The binder, a nanobody, covered a patch of short strands and loops toward the C-terminal end of a bacterial pentapeptide repeat-containing protein. This surface mixed nonpolar side chains with asparagines and basic residues. All structures and outcomes described here were computed, and none was tested experimentally.

Target sequence: MKKLVLLPFTIVLLTTPVLAYKQADLDKLRATNKCARCDLRGADLSNANLRKAELHEADLSEANLPGADLSQAILYKASLYKANLYRANLKKADLKRANLFNALLRGATLDSADLMNAEFCNTILPSGNPTFKDC

Starting nanobody: QVQLQESGGGLVQAGGSLRLSCAASGTTSGIYVMGWYRQAPGKEREFVATITKDGTTNYADSVKGRFTISRDNAKNTVYLQMNSLKPEDTAVYYCAVVDRGRKGEVYWGQGTQVTVSS

Structure prediction before any mutation:
């Protein structure tokens, strides 16, 4: 019997944490390299090959992307709020209007990335220093 | 305007500890980030630690594991507990406060001297 009740610790009843991704969206991304407007919150994409991925307007808040290859990815208006981008490759990525609040970019590469109107607040830059530019 | 009052600096021997405090007053309702920077003689000011209003912390690699940042939102006060101090930590330590807004203006304290003797 699986009548589950009450406590967060007893959840196997299909509830997800606030930052849980949609499995169908993650599957779509893996199958097609395309996931515009997808829910990928908290997804484990460590070391993923996402070169040229179409991710405009995707919600990647709190996603785990250390070491991911996002070179030339389309991330226009994507949320990378609190995303872990440690040592990620973002060369030539389209990050116009992306939300990078609280994102960790230590060691990441942003060469030739388009950052027009991207928003930085408490964002750890590739150097390891924070910026508050858009707070 | 935000006014910042720093305290807790001083002279300490290597291996010792100090606790810095910085209280913000004035127009404080928009404060989002509080933090610490430091500047040694002849060097550029460098990041030490930050903490957001909801408790997210970041540290410079050189202090990670030895320094702990905390804040009391009710008092608009940020603290830096500095343990296992080294002569290389000798610097003027500056409180920094960031208001939430698109301009990202940073307010700085006057600085407090920390001197670590070998």
């Amino acid at each position: 019997m699986k009548k589950l009740v009450l406590l967060p610790f007893t959840i196997v009843l299909l509830t997800t944490p606030v930052l849980a991704y949609k499995q169908a969206d993650l599957d779509k991304l893996r199958a097609t390299n395309k996931c515009a407007r997808c829910d990928l919150r908290g997804a484990d994409l460590s070391n993923a090959n996402l070169r040229k991925a179409e991710l405009h307007e995707a919600d990647l808040s709190e996603a785990n992307l250390p070491g991911a290859d996002l070179s030339q990815a389309i991330l226009y208006k994507a949320s990378l709020y609190k995303a872990n981008l440690y040592r990620a490759n973002l060369k030539k990525a389209d990050l116009k209007r992306a939300n990078l609040f609280n994102a960790l970019l230590r060691g990441a590469t942003l060469d030739s990335a388009d950052l027009m109107n991207a928003e930085f607040c408490n964002t750890i830059l590739p150097s390891g220093n924070p910026t508050f530019k858009d707070c | 305007q935000v006014q910042l009052q720093e305290s807790g600096g001083g002279l300490v021997q290597a291996g010792g500890s100090l606790r810095l405090s910085c209280a913000a007053s004035g127009t404080t309702s928009g404060i989002y980030v509080m933090g610490w920077y430091r500047q040694a003689p002849g060097k550029e000011r460098e990041f030490v630690a930050t903490i957001t209003k909801d408790g997210t912390t970041n540290y410079a690699d050189s202090v990670k594991g030895r320094f702990t940042i905390s804040r009391d939102n009710a008092k608009n006060t940020v603290y830096l507990q500095m343990n296992s101090l080294k002569p290389e930590d000798t610097a003027v330590y500056y409180c920094a406060v960031v208001d939430r807004g698109r301009k990202g203006e940073v307010y700085w304290g006057q600085g407090t001297q920390v001197t670590v003797s070998s």

Numbering is sequential along each chain, without an antibody scheme. Initially, binder Val33, Thr50 and Val98 gathered around target Phe132, while binder Asp61 formed a salt bridge with target Arg106. Each mutant was made from and compared with the parent, the best design up to that point.

## Val33 to Ile

Binder Val33, in CDR1, lay against target Asn122 and Phe132. Changing it to Ile was predicted to weaken binding greatly, and Val stayed. The mutant could not be placed reliably on the target. Ile adds only one carbon, which suggests a site with little spare room.

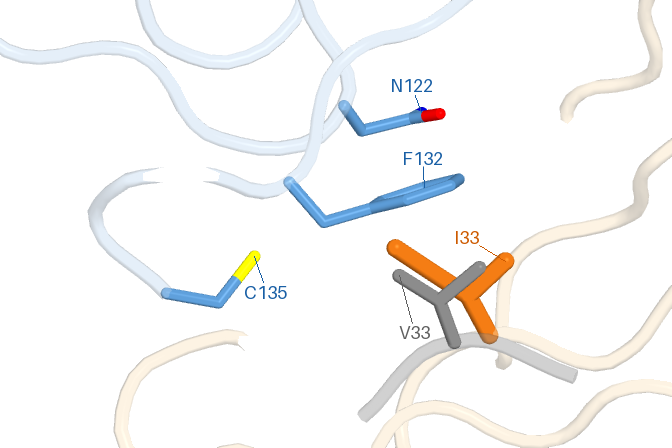
Val33 to Ile beside target Asn122, Phe132 and Cys135, with the old side chain gray, the new one orange and target residues blue. Each close-up shows one of several predicted models, with close polar atoms joined by dashes; the description keeps to bonds found in a majority of the models.

## Asp99 to Arg

Binder Asp99, in CDR3, only grazed target Cys135. With Arg there, predicted binding was stronger, and this mutant became the parent. Arg99 made equally little contact, but binder Gly104 gained a backbone-to-backbone hydrogen bond with target Phe132. The benefit may have been indirect, through the shape of the loop.

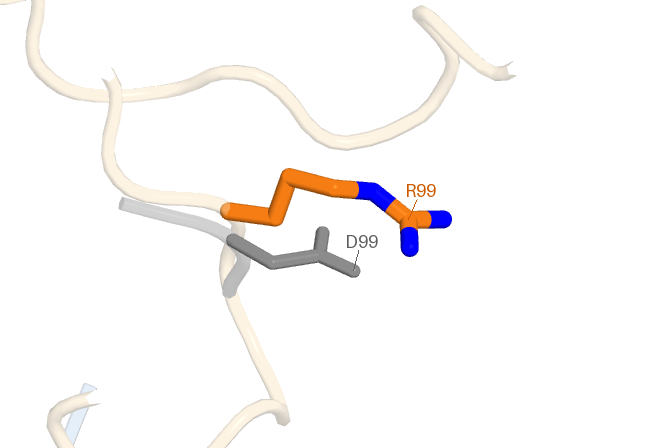
Asp99 to Arg, with no target residue near enough to draw.

## Tyr32 to Ser

In CDR1, binder Tyr32 hydrogen-bonded to target Asn102 and rested on Cys121. Ser was expected to hurt badly and was dropped. No dependable pose emerged. Although Ser retains a hydroxyl, it was probably too short to reach the same partners.

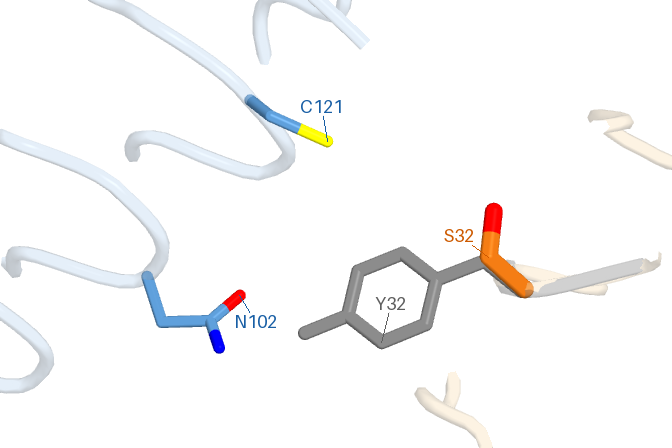
Tyr32 to Ser, overlaid on the parent's pose, near target Asn102 and Cys121.

## Gly104 to Phe

Binder Gly104, in CDR3, bonded through its backbone to that of target Phe132. The edit to Phe was predicted to diminish binding sharply, so Gly remained. The mutant's placement was uncertain. A bulky ring may have crowded the target or disfavored a backbone shape open to glycine.

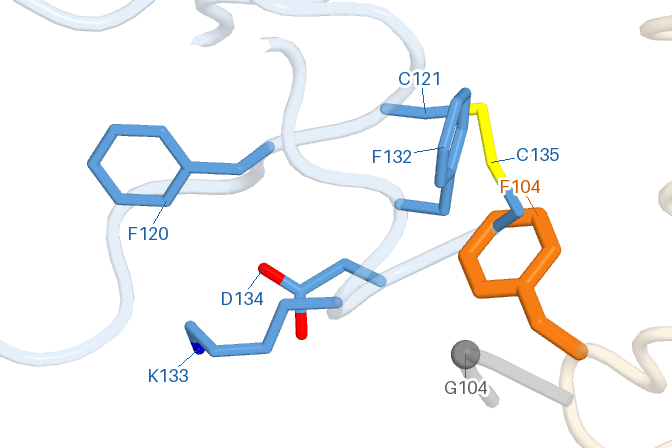
Gly104 to Phe, overlaid on the parent's pose, near target Cys121, Phe132 and Cys135.

## Thr52 to Tyr and Thr56 to Tyr

In the binder's CDR2, Thr52 pressed against target Asn122, and Thr56 brushed target Lys82. Predicted binding was far weaker with both changed to Tyr, and the parent stood. No convincing complex formed in the model. The rings may have been too large, though neither edit could be blamed individually.

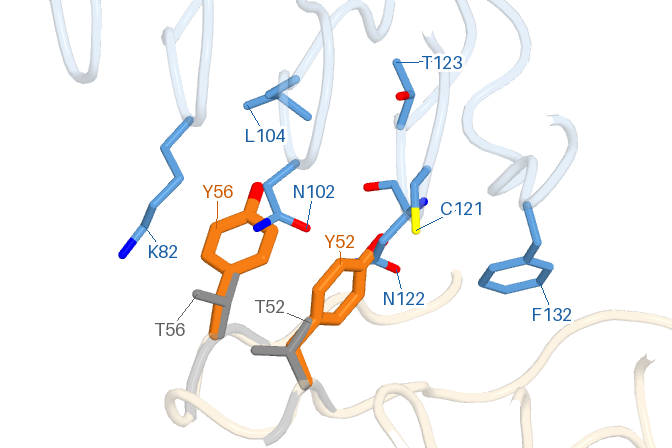
Thr52 to Tyr and Thr56 to Tyr, overlaid on the parent's pose, near target Lys82, Asn102 and Asn122.

## Thr56 to Ile and Glu105 to Arg

Binder Thr56 scarcely reached target Lys82, and Glu105, in CDR3, had no consistent partner. Together, the edits were predicted to boost binding, and both were carried forward. Ile56 settled against target Lys82 and Asn102, while Arg105 made no lasting contact. Binder Arg100 gained packing against target Cys135, but binder Asp54 lost a salt bridge to target Lys82, and Gly104 lost its backbone bond. Nonpolar packing by Ile may have outweighed these losses, although the charge reversal could also have contributed.

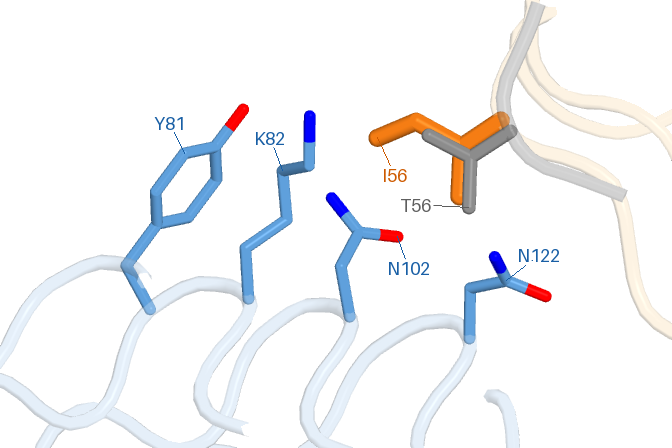
Thr56 to Ile beside target Tyr81, Lys82, Asn102 and Asn122.

## Tyr32 to Asp and Val33 to Glu

Binder Tyr32 contacted target Asn102 and Cys121, and its neighbor Val33 met target Asn122 and Phe132. Making both acidic was predicted to weaken binding severely, and neither edit was kept. The pose was unresolved. Burying carboxylates against an uncharged patch was plausibly costly, as was giving up the original packing.

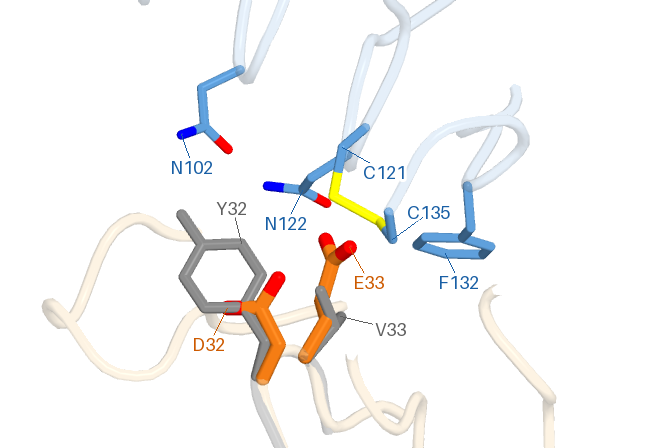
Tyr32 to Asp and Val33 to Glu, overlaid on the parent's pose, near target Asn102, Cys121, Asn122 and Phe132.

## Asp54 to Gln and Arg100 to Glu

Binder Asp54, in CDR2, lightly touched target Tyr81. Arg100, in CDR3, lay against target Cys135 and hydrogen-bonded to its backbone. The pair of edits was expected to hurt greatly and was discarded. No trustworthy pose was obtained. Glu cannot donate hydrogen bonds as Arg does and may have been repelled by the target's terminal carboxylate, but its effect was not isolated.

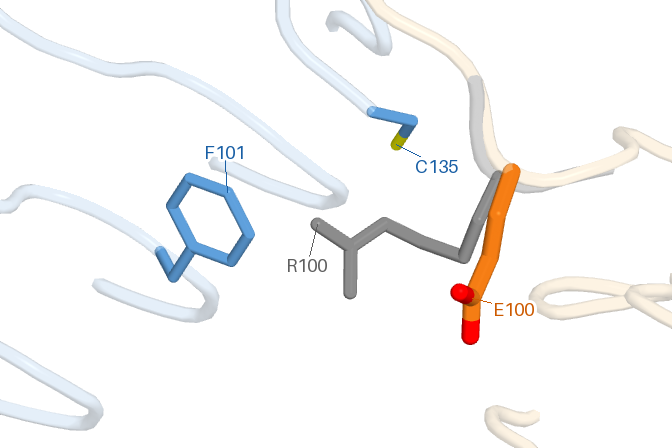
Arg100 to Glu, overlaid on the parent's pose, near target Phe101 and Cys135.

## Tyr32 to Leu

Binder Tyr32 still bonded to target Asn102 and leaned on Cys121. Predicted binding was weaker with Leu, so Tyr was retained. Leu32 touched target Cys135 instead, and binder Asn58 gained hydrogen bonds to target Arg106 and the Gly128 backbone. However, binder Thr52 parted from target Asn122, and binder Arg100 from target Cys135. These losses, with the missing Tyr contacts, probably exceeded the gains.

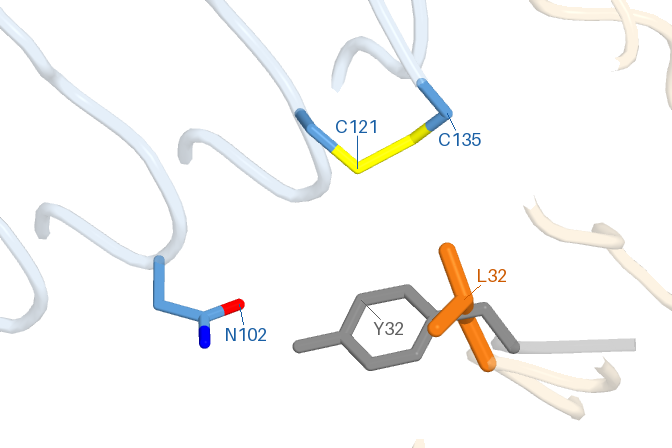
Tyr32 to Leu beside target Asn102, Cys121 and Cys135.

## Tyr32 to Lys

Lys replaced the ring through which binder Tyr32 met target Asn102 and Cys121. This was predicted to diminish binding greatly, leaving the parent unchanged. Lys32 still reached target Cys121 but made no bond to Asn102, and binder Arg100 let go of target Cys135. Binder Thr50 gained a hydrogen bond to target Asn122, and binder Asp61 packed against target Arg106. Those gains apparently could not offset the lost contacts and an unpaired charge.

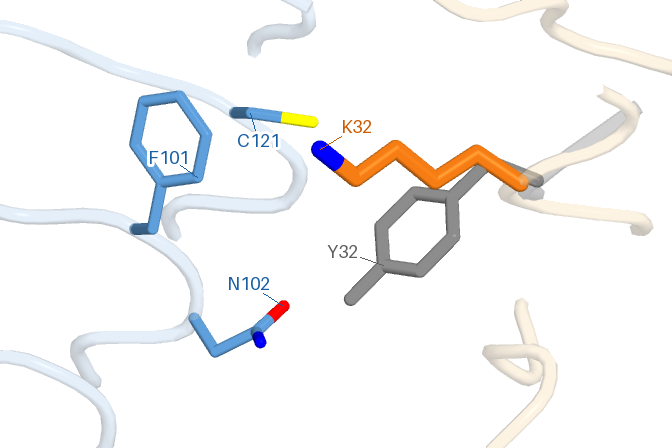
Tyr32 to Lys beside target Phe101, Asn102 and Cys121.

## Asn58 to His

Binder Asn58, in CDR2, rested on target Ile124. His was predicted to strengthen binding and entered the parent. It hydrogen-bonded to the backbones of target Asn102 and Asn122 while packing against Asn122 and Ile124. Binder Phe47 gained contact with target Ile124, and binder Thr50 with target Asn122 and Phe132, although binder Tyr32 lost its hydrogen bond. The imidazole probably suited this site by combining polar nitrogens with a flat packing face.

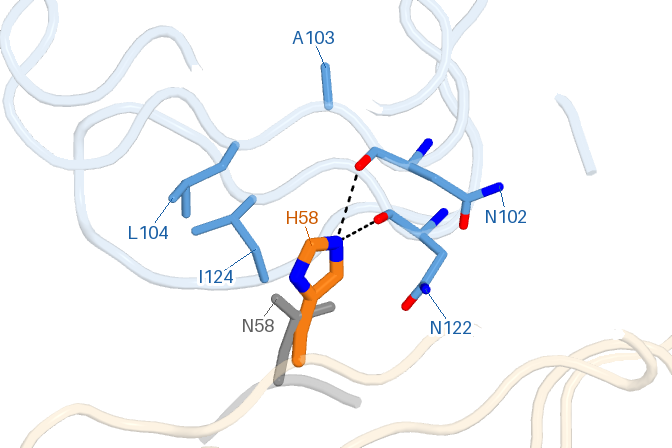
Asn58 to His beside target Asn102, Asn122 and Ile124.

## Ile56 to Thr and His58 to Arg

Binder Ile56 lay against target Lys82 and Asn102, and binder His58 engaged target Asn102, Asn122 and Ile124. The double mutant's predicted binding was weaker, and it was set aside. Thr56 kept that packing and added a hydrogen bond to target Lys82. Binder Tyr32 and Asp54 also gained bonds, to target Asn102 and Tyr81 respectively. Arg58 held target Asn102 and Ile124 but lost Asn122, a loss that may have mattered more, though either edit could have been responsible.

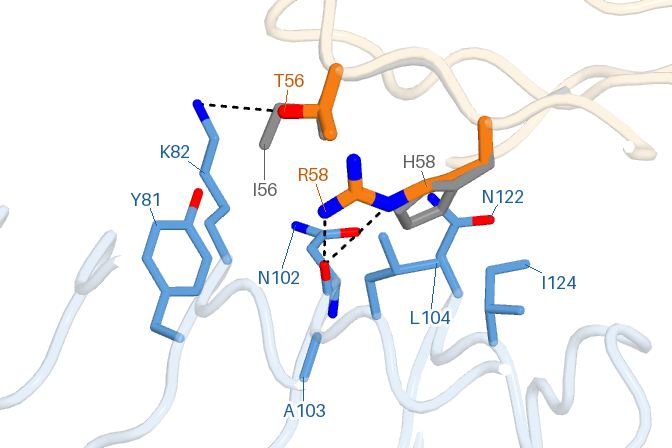
Ile56 to Thr and His58 to Arg beside target Lys82, Asn102, Asn122 and Ile124.

## Val98 to Met

In CDR3, binder Val98 sat against target Phe132 and Cys135. Met was expected to hurt and was not adopted. It touched only target Phe132, which in turn lost contact with binder Val106. Compact, branched Val likely fitted better than a long, flexible chain.

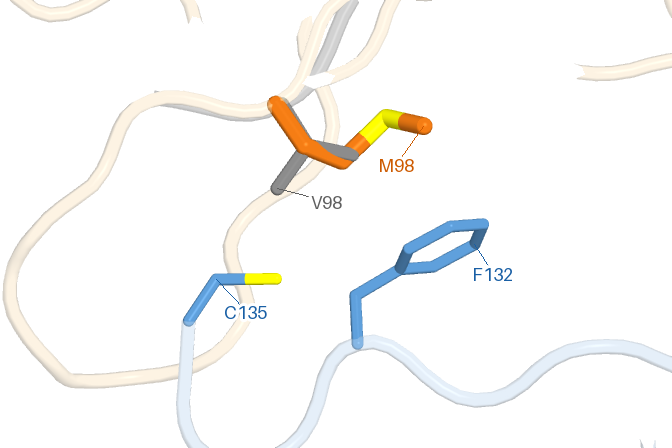
Val98 to Met beside target Phe132 and Cys135.

## Tyr32 to Gln

In this parent, binder Tyr32 contacted only target Cys121. Gln left predicted binding about the same, and Tyr stayed. Gln32 found no stable partner, suggesting that the position mattered less once His58 was present and the Tyr hydrogen bond had gone.

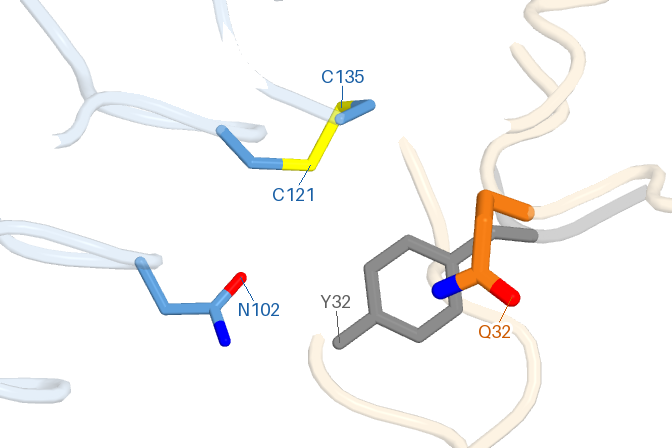
Tyr32 to Gln with target Asn102, Cys121 and Cys135.

## Thr50 to Ser

Binder Thr50, in CDR2, hydrogen-bonded to target Asn122 and pressed on Phe132. Ser was predicted to weaken binding, so Thr was kept. The hydrogen bond survived but the packing did not, pointing to a role for the Thr methyl group against the aromatic ring.

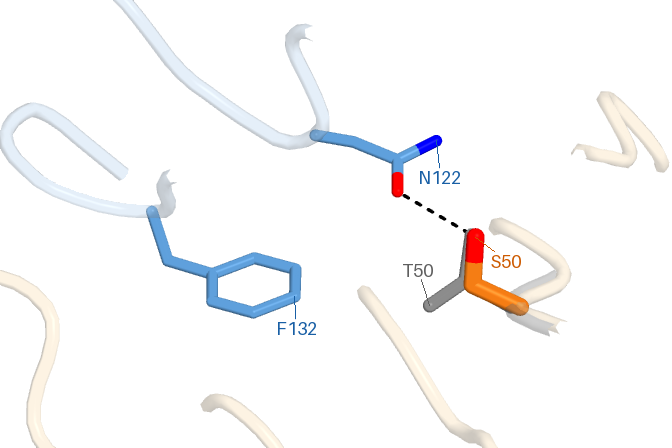
Thr50 to Ser beside target Asn122 and Phe132.

## Tyr32 to Met

Binder Tyr32, resting on target Cys121, was changed to Met. The edit was expected neither to help nor to hurt appreciably and was not carried forward. Met32 lay against target Cys135 instead, perhaps an even exchange of nonpolar contacts.

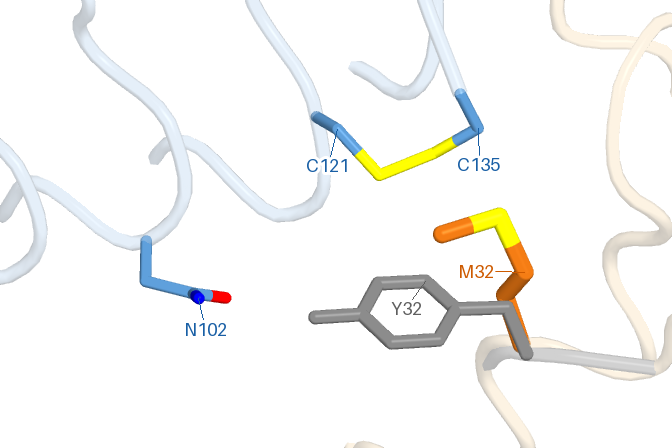
Tyr32 to Met beside target Asn102, Cys121 and Cys135.

## The resulting design

The best design combined Thr56 to Ile, Asn58 to His, Asp99 to Arg and Glu105 to Arg. Its predicted binding was far stronger than that of the starting nanobody, and its interface was modelled with confidence.

Final sequence: QVQLQESGGGLVQAGGSLRLSCAASGTTSGIYVMGWYRQAPGKEREFVATITKDGITHYADSVKGRFTISRDNAKNTVYLQMNSLKPEDTAVYYCAVVRRGRKGRVYWGQGTQVTVSS

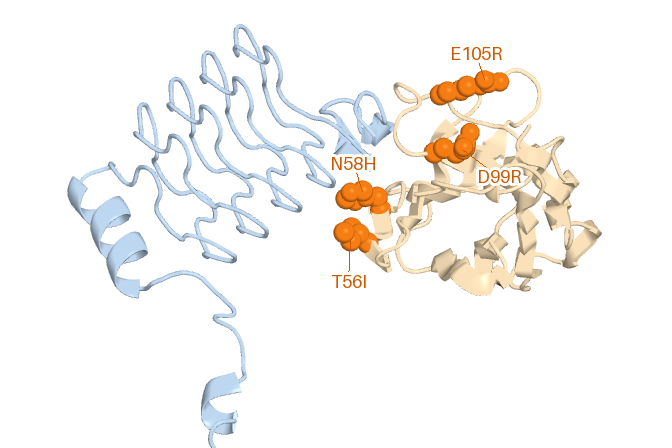
The final complex, with the target pale blue, the binder pale orange and side chains that differ from the start as orange spheres.

The predictions favored compact side chains around target Phe132: Val at binder positions 33 and 98, and Thr at 50, which also bonded to target Asn122. They favored His58 for reaching the target backbone at Asn102 and Asn122, and Ile56 beside target Lys82, though Ile was never tested alone. Binder Phe47, Thr52 and Val106 added packing, Asp61 paired with target Arg106, and Gly101 bonded to the backbone of target Cys135. Arg was preferred to Asp at binder position 99 despite little direct contact.

The predictions disfavored lengthening Val33 or Val98, trimming Thr50, placing Phe at 104, or introducing paired tyrosines at 52 and 56 or paired acids at 32 and 33. Binder position 32 favored Tyr while it bonded to target Asn102, but tolerated uncharged Gln or Met once His58 was in place.